Student: How does a small protein grip an exposed sheet where methionine and aromatic rings lie among hydroxyl groups and charges of both signs? That is the problem posed by this bacterial DUF3168 domain-containing protein.

The target sequence is MKIVQDALRPTGIPAFAGAWRPTATQPTAPEQYLVYTTMTREDEHWDDAFQRYRVYVYLNLWSANDPTTAISTVRAAMRQAGFAMLEESDSYSAEARQALVAWTWVFWSEPDNRSEELP

The starting 70-residue minibinder is SETFTIERDGDEVTATFYTEEDGFRVLTLAAPDPDGEEQTLEQVFPASMSDDDLREMAHNMADMLLEAIQ

Predicted starting complex, target first:
């Protein structure tokens, strides 16, 4: 999803669509990484000349270290890209020895310039 | 695999999770949109995620799915 990848690029945190999975060259996960899943919905208004899109993003941050800076960085990047936060939760998985932060974000396309950039 | 139902204000989401051969946990949610088309939201989780963790994540994901398909 280009709009999400572009939004997260300034964070410098590796971001993966749907899953992080080990490969031969990357057998262990980064110390911090993001996983996201998106849903795009079309909106119709009274004026058929306008068609808007909503992009919902379910975003997870996995962090082996203190996530505080990463949380702030992700929030800033998503807001700068025009996403609004709907929900944020954080927890710690003792089994995984990782912090997990989960967000839901939404982006509304504008009628003109933004509609051309939607996935 | 485990399948269960999440209810929100009369709406129903079906959640399914299972473990892949490599140990990763796959969680898939499904619900019909207003046109009757099944919409899904899926994410893969580390092998260390417990069943209770997946159930908790399913509730979080269900809220987003229902919001998105309105």
């Amino acid at each position: 999803m280009k709009i999400v990848q572009d939004a997260l690029r300034p964070t410098g945190i590796p971001a993966f669509a749907g899953a992080w999975r080990p490969t031969a060259t990357q057998p262990t996960a980064p110390e911090q990484y993001l996983v996201y899943t998106t849903m795009t919905r079309e909106d119709e208004h009274w004026d058929d000349a306008f068609q808007r899109y909503r992009v919902y993003v379910y975003l997870n941050l996995w962090s082996a270290n203190d996530p505080t800076t990463a949380i702030s960085t992700v929030r800033a990047a998503m807001r700068q890209a025009g996403f609004a936060m709907l929900e944020e939760s954080d927890s710690y998985s003792a089994e995984a020895r990782q912090a997990l932060v989960a967000w839901t974000w939404v982006f509304w396309s504008e009628p003109d310039n933004r509609s051309e950039e939607l996935p | 695999s485990e399948t269960f139902t999440i209810e929100r204000d009369g709406d129903e989401v079906t959640a399914t999770f299972y473990t892949e051969e490599d140990g990763f946990r796959v969680l898939t949610l499904a619900a019909p949109d207003p046109d009757g088309e099944e919409q899904t939201l899926e994410q893969v989780f580390p092998a260390s995620m417990s069943d209770d963790d997946l159930r908790e994540m399913a509730h979080n994901m269900a809220d987003m799915l229902l919001e998105a398909i309105q």

Tutor: It has to cover greasy surface while leaving polar groups satisfied. All structures and outcomes here are computed, with nothing measured in a laboratory. Each candidate carries binder mutations and is compared with the parent, the best design so far.

Student: What happens with V44Q, M57I and M61D?

Tutor: The candidate scores far below the parent, with no reliable placement on the target. In the parent, V44 hydrogen-bonds backbone to backbone with target G18 and touches A19 and R21, while both methionines lie against target Y58. Polar replacements may suit these spots poorly, but the three mutations cannot be separated.

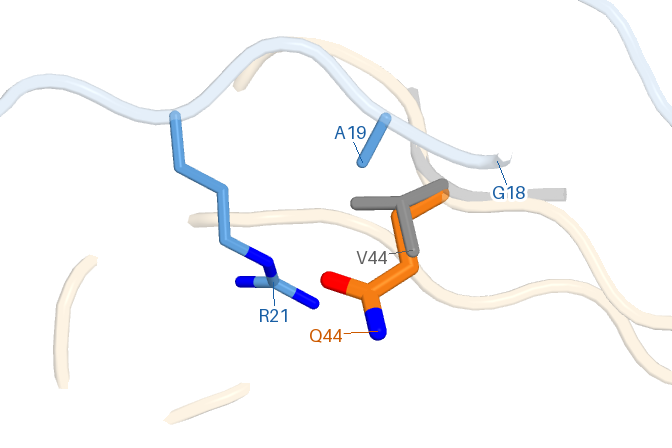
V44Q overlaid on the parent's pose near target G18, A19 and R21, with the old side chain gray, the new one orange and target residues blue. Here and below, any dashes link polar atoms that lie close in one sampled model; some don't hold up in repeat predictions, and the text doesn't count them.

Student: And E20Q, E42Q and M61A?

Tutor: The modelled interaction gets weaker, and the binder sits differently. Position 20 loses its salt bridge to target R21, position 42 its hydrogen bond to the backbone of target T37, and position 61 its contact with target Y58. Any of these losses could contribute.

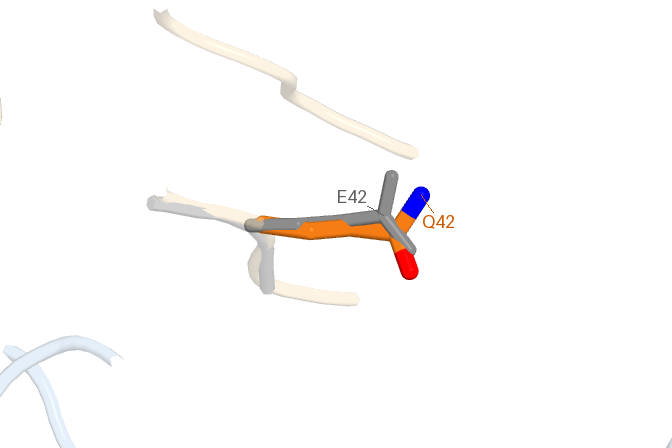
E42Q with the parent overlaid on the new pose, and no target residue near enough to draw.

Student: What about M49Y?

Tutor: It is predicted to be severely damaging. The binder's loop methionine rests on target W62, and with tyrosine no dependable complex emerges. A rigid ring may be harder to accommodate there than a flexible chain.

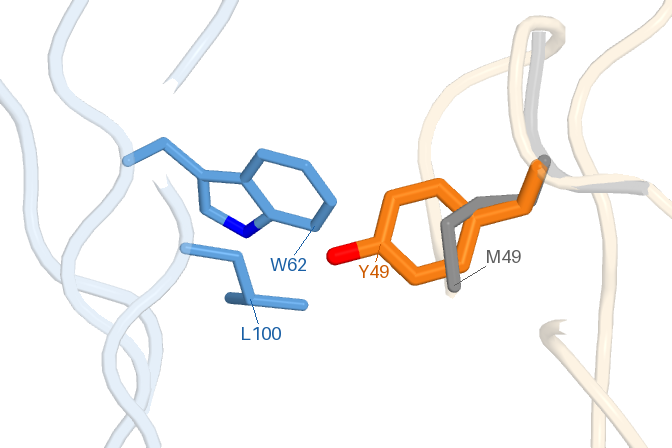
M49Y overlaid on the parent's pose beside target W62 and L100.

Student: How does H59N fare?

Tutor: It scores level with the parent, which is retained. Neither side chain makes lasting contact with the target from this helix position.

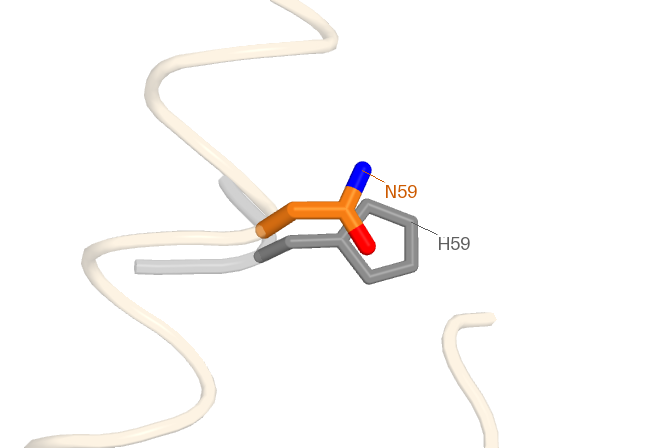
H59N, with no target residue near enough to draw.

Student: Suppose M49Y comes with M64R?

Tutor: The calculation disfavors the pair. Binder M64 lies on target M39, Y56, V57, Y58 and T104, whereas arginine reaches just Y58 and A102, and the binder's hydrogen bonds to target T37 disappear. Y49 does find a place against target W62, S93 and A96, so tyrosine can fit. The contacts don't explain why the pair suffers less than M49Y alone.

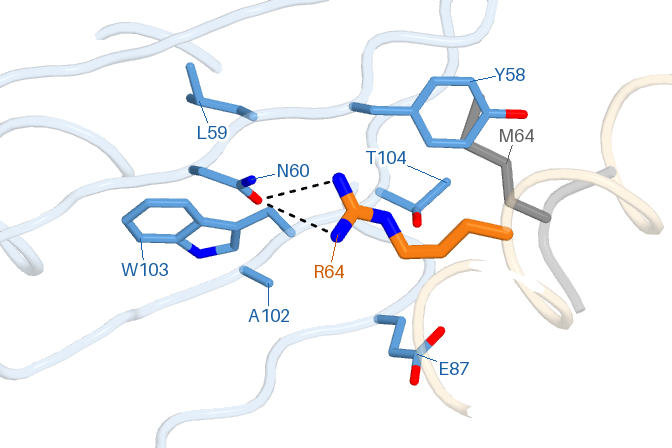
M64R among target residues including Y58, E87, A102 and T104.

Student: What do L41K, E42D and L65G do?

Tutor: They make a much poorer predicted binder, with no settled pose. Both parent leucines cover target M39, and E42 bonds to the backbone of target T37. Lysine brings charge to a greasy spot, aspartate has less reach, and glycine removes packing and can loosen a helix, so several causes are plausible.

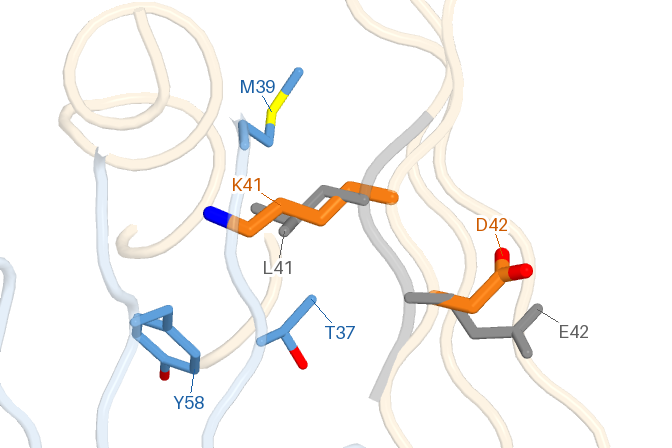
L41K and E42D overlaid on the parent's pose near target T37, M39 and Y58.

Student: And E42N, S48A and M57R?

Tutor: This candidate scores above the parent and replaces it. Binder N42 keeps the bond to target T37, and A48 still touches target E95 and A96. Binder R57 stays on target L100 but leaves Y58, which gains packing and a hydrogen bond from the binder's N60. That rearrangement may help, though no single mutation can claim the credit.

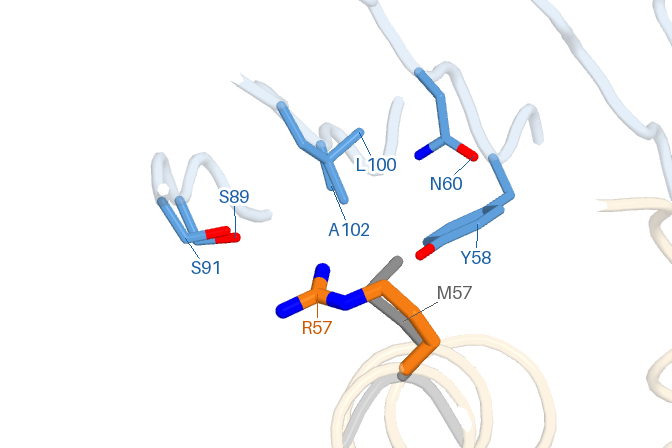
M57R near target Y58, S89, S91 and L100.

Student: From there, what about D33N, Q43R and A48E?

Tutor: They are strongly disfavored by the calculation, leaving the docking uncertain. In the parent, D33 pairs with target R41, and Q43 lies on target V35 and Y58 while bonding to T37. The mutations remove that charge pair, put a longer, charged side chain at 43, and place an acid where A48 meets target E95. Each might hurt.

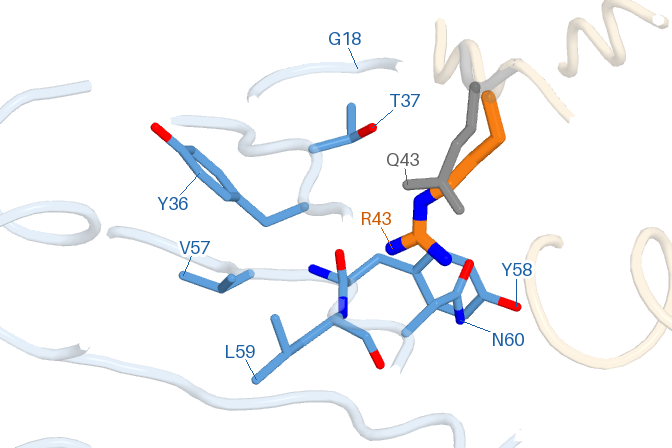
Q43R overlaid on the parent's pose near target T37, Y58 and N60.

Student: What if we reverse a charge with R57E?

Tutor: The result is a poorer predicted binder. Glutamate keeps the contact with target L100 and hydrogen-bonds to target Y58, but the binder's N60 leaves that tyrosine for target S89. Displacing the asparagine may cost more than the new bonds repay.

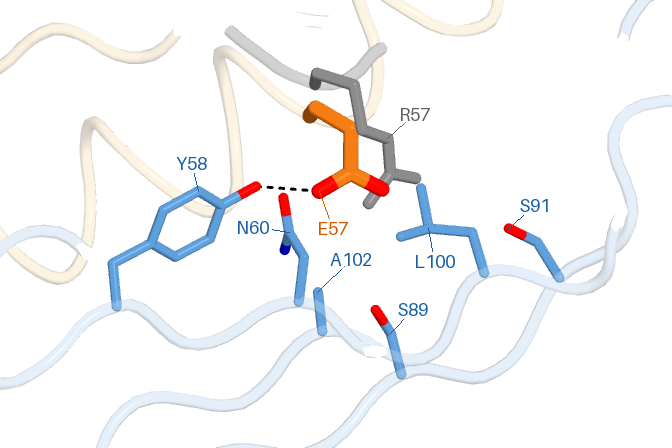
R57E near target Y58, S89 and L100.

Student: How does M64R do by itself?

Tutor: It is predicted to be tolerated, without displacing the parent. Arginine gives up target Y56 and V57, keeps Y58 and T104, bonds to the Y58 backbone and reaches E87. Binder L41 and Q43 lose their contacts with target T37, so gains and losses may cancel.

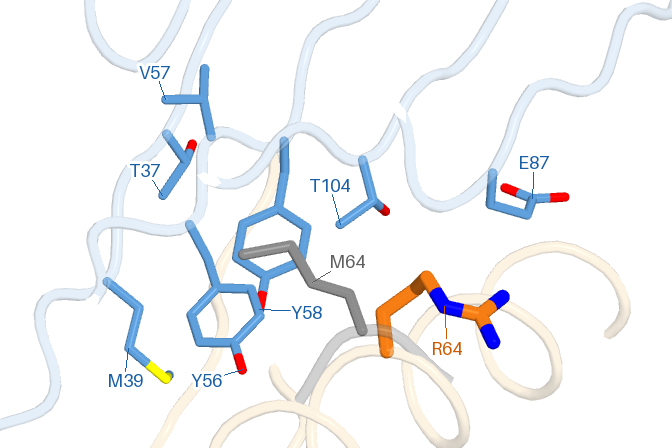
M64R near target Y56, Y58, E87 and T104.

Student: And M64F?

Tutor: The modelled interaction gets much stronger, and this becomes the parent. Phenylalanine keeps methionine's contacts with target Y56, V57, Y58 and T104 and adds M39, while binder E67 now reaches target L86. A broad nonpolar ring probably fills this patch between tyrosines more completely. The gain comes despite binder N42 losing its bond to target T37.

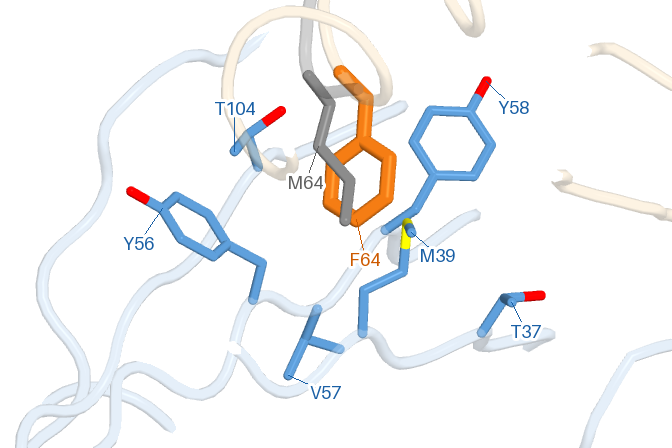
M64F among target M39, Y56, V57, Y58 and T104.

Student: What does E67Q change?

Tutor: The calculation sees little difference, so the parent stays. Glutamine keeps the contact with target L86 and loses Y56, suggesting that neither the charge nor that tyrosine contact matters much here.

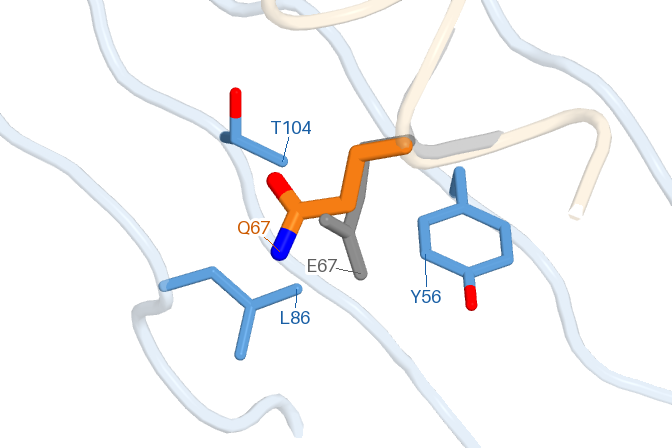
E67Q near target Y56, L86 and T104.

Student: What about D53P?

Tutor: Proline is predicted to be damaging. Binder D53 hydrogen-bonds to target S93, although it sits near the like charge of target E95. Proline removes both the repulsion and the bond, only grazing E95, which now bonds to binder S50. The lost bond or proline's constraint on the helix may be responsible.

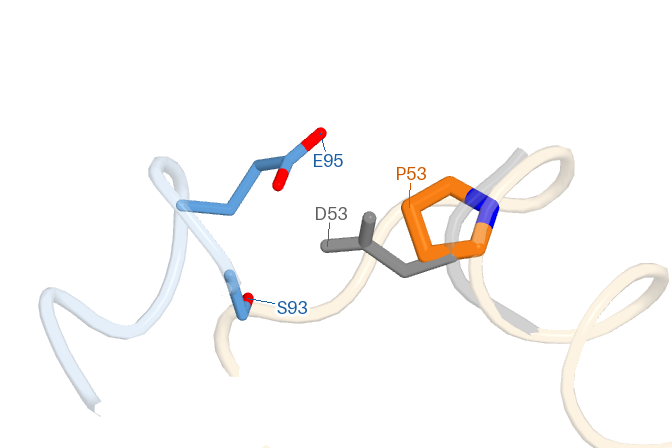
D53P beside target S93 and E95.

Student: And E20G with V44A?

Tutor: Together they score about the same as the parent and are not kept. The salt bridge to target R21 goes, as does the valine's packing on target A19 and R21. Alanine preserves the backbone pairing with target G18, which may matter more than either side chain.

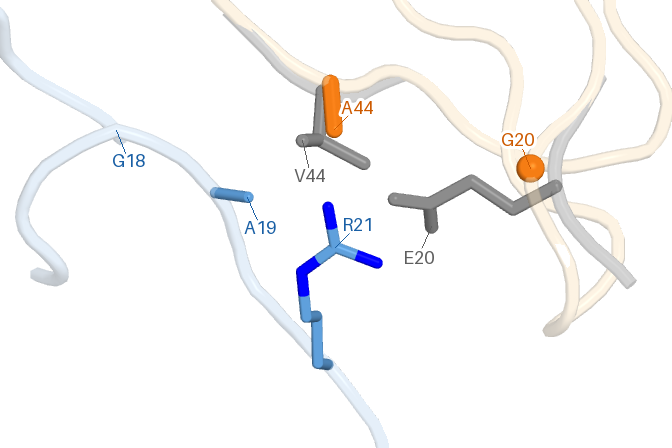
V44A and E20G near target G18, A19 and R21.

Student: What happens with E20K?

Tutor: It scores far below the parent, and no trustworthy pose is found. Lysine puts a positive charge where glutamate pairs with target R21. Since glycine is tolerated alongside V44A, repulsion seems a likelier cause than the missing salt bridge.

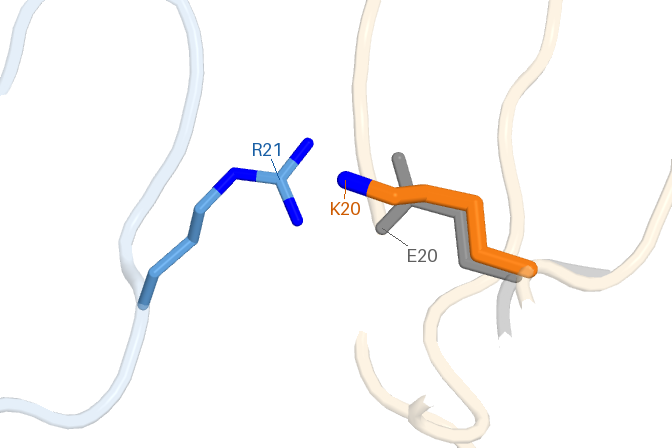
E20K overlaid on the parent's pose beside target R21.

Student: How about Q43L, A48Q and F64W?

Tutor: The calculation heavily disfavors them and cannot place the binder with confidence. Leucine cannot make binder Q43's hydrogen bond to target N60, glutamine adds bulk where A48 meets target A96, and tryptophan may overfill the phenylalanine's patch. Which matters most is unresolved.

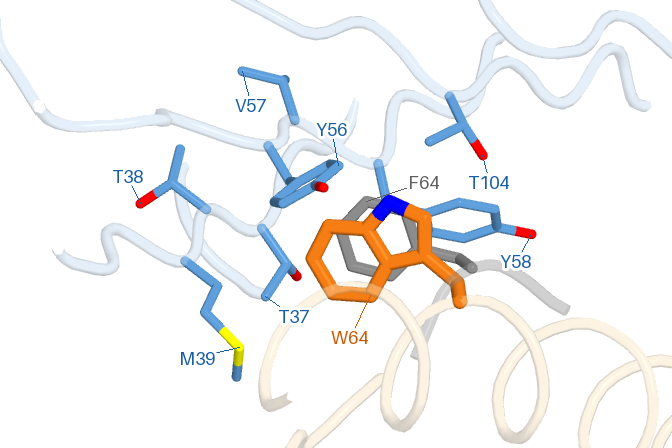
F64W near target M39, Y56, Y58 and T104.

Student: And N42T with D53E?

Tutor: The pair is predicted to be advantageous and is carried forward. Position 42 only brushes target T37 before and after. Binder E53 keeps the bond to target S93, lies against S93 and E95, and adds hydrogen bonds to the backbone of target A94 and E95. Its extra methylene plausibly brings that loop within reach, though threonine may also contribute.

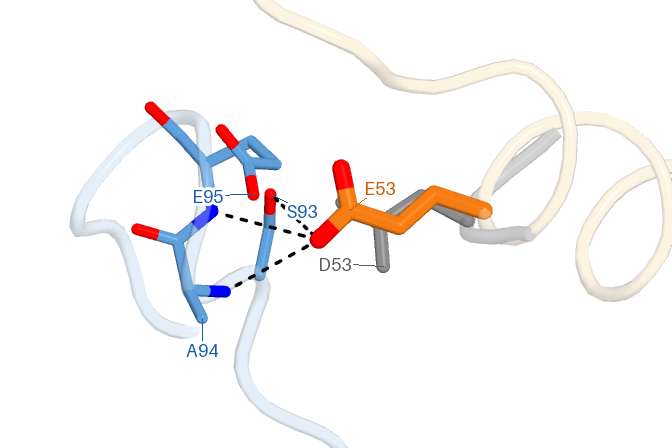
D53E beside target S93, A94 and E95.

Student: Which design comes out best overall?

Tutor: That one, which differs from the start by E42T, S48A, D53E, M57R and M64F. It is a far better predicted binder, with a confidently modelled interface.

Its sequence is SETFTIERDGDEVTATFYTEEDGFRVLTLAAPDPDGEEQTLTQVFPAAMSDDELRERAHNMADFLLEAIQ

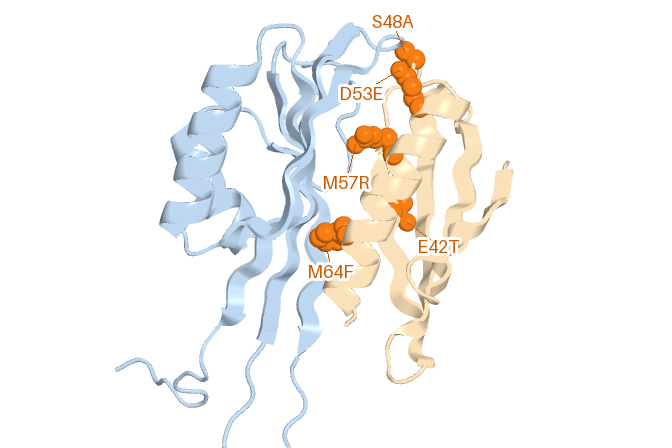
The final complex, with the target pale blue, the binder pale orange and side chains that differ from the start as orange spheres.

Student: So what does this target want from a binder?

Tutor: Most clearly, the predictions favor phenylalanine at binder position 64, on the patch formed by target M39, Y56, V57, Y58 and T104. Nonpolar M61, L65 and A68 adjoin it, while binder F45, P46 and M49 cover target W62. The binder's strand pairs with target G18 through the backbone at 44, and Q43 supplies an amide for target T37 and N60.

Among polar groups, the favored design has glutamate at 53 reaching the target backbone at A94 and E95, arginine at 57 on target L100, and binder N60 bonded to target Y58. Binder acids at 20, 22 and 33 face target R21 and R41, while positions 59 and 67 accept the amides tried. The predictions argue against lysine at 20, tyrosine at 49, proline at 53 and glutamate at 57. More tentatively, since those mutations come in groups, they discourage replacing Q43 or stripping the nonpolar cover from target M39 and Y58.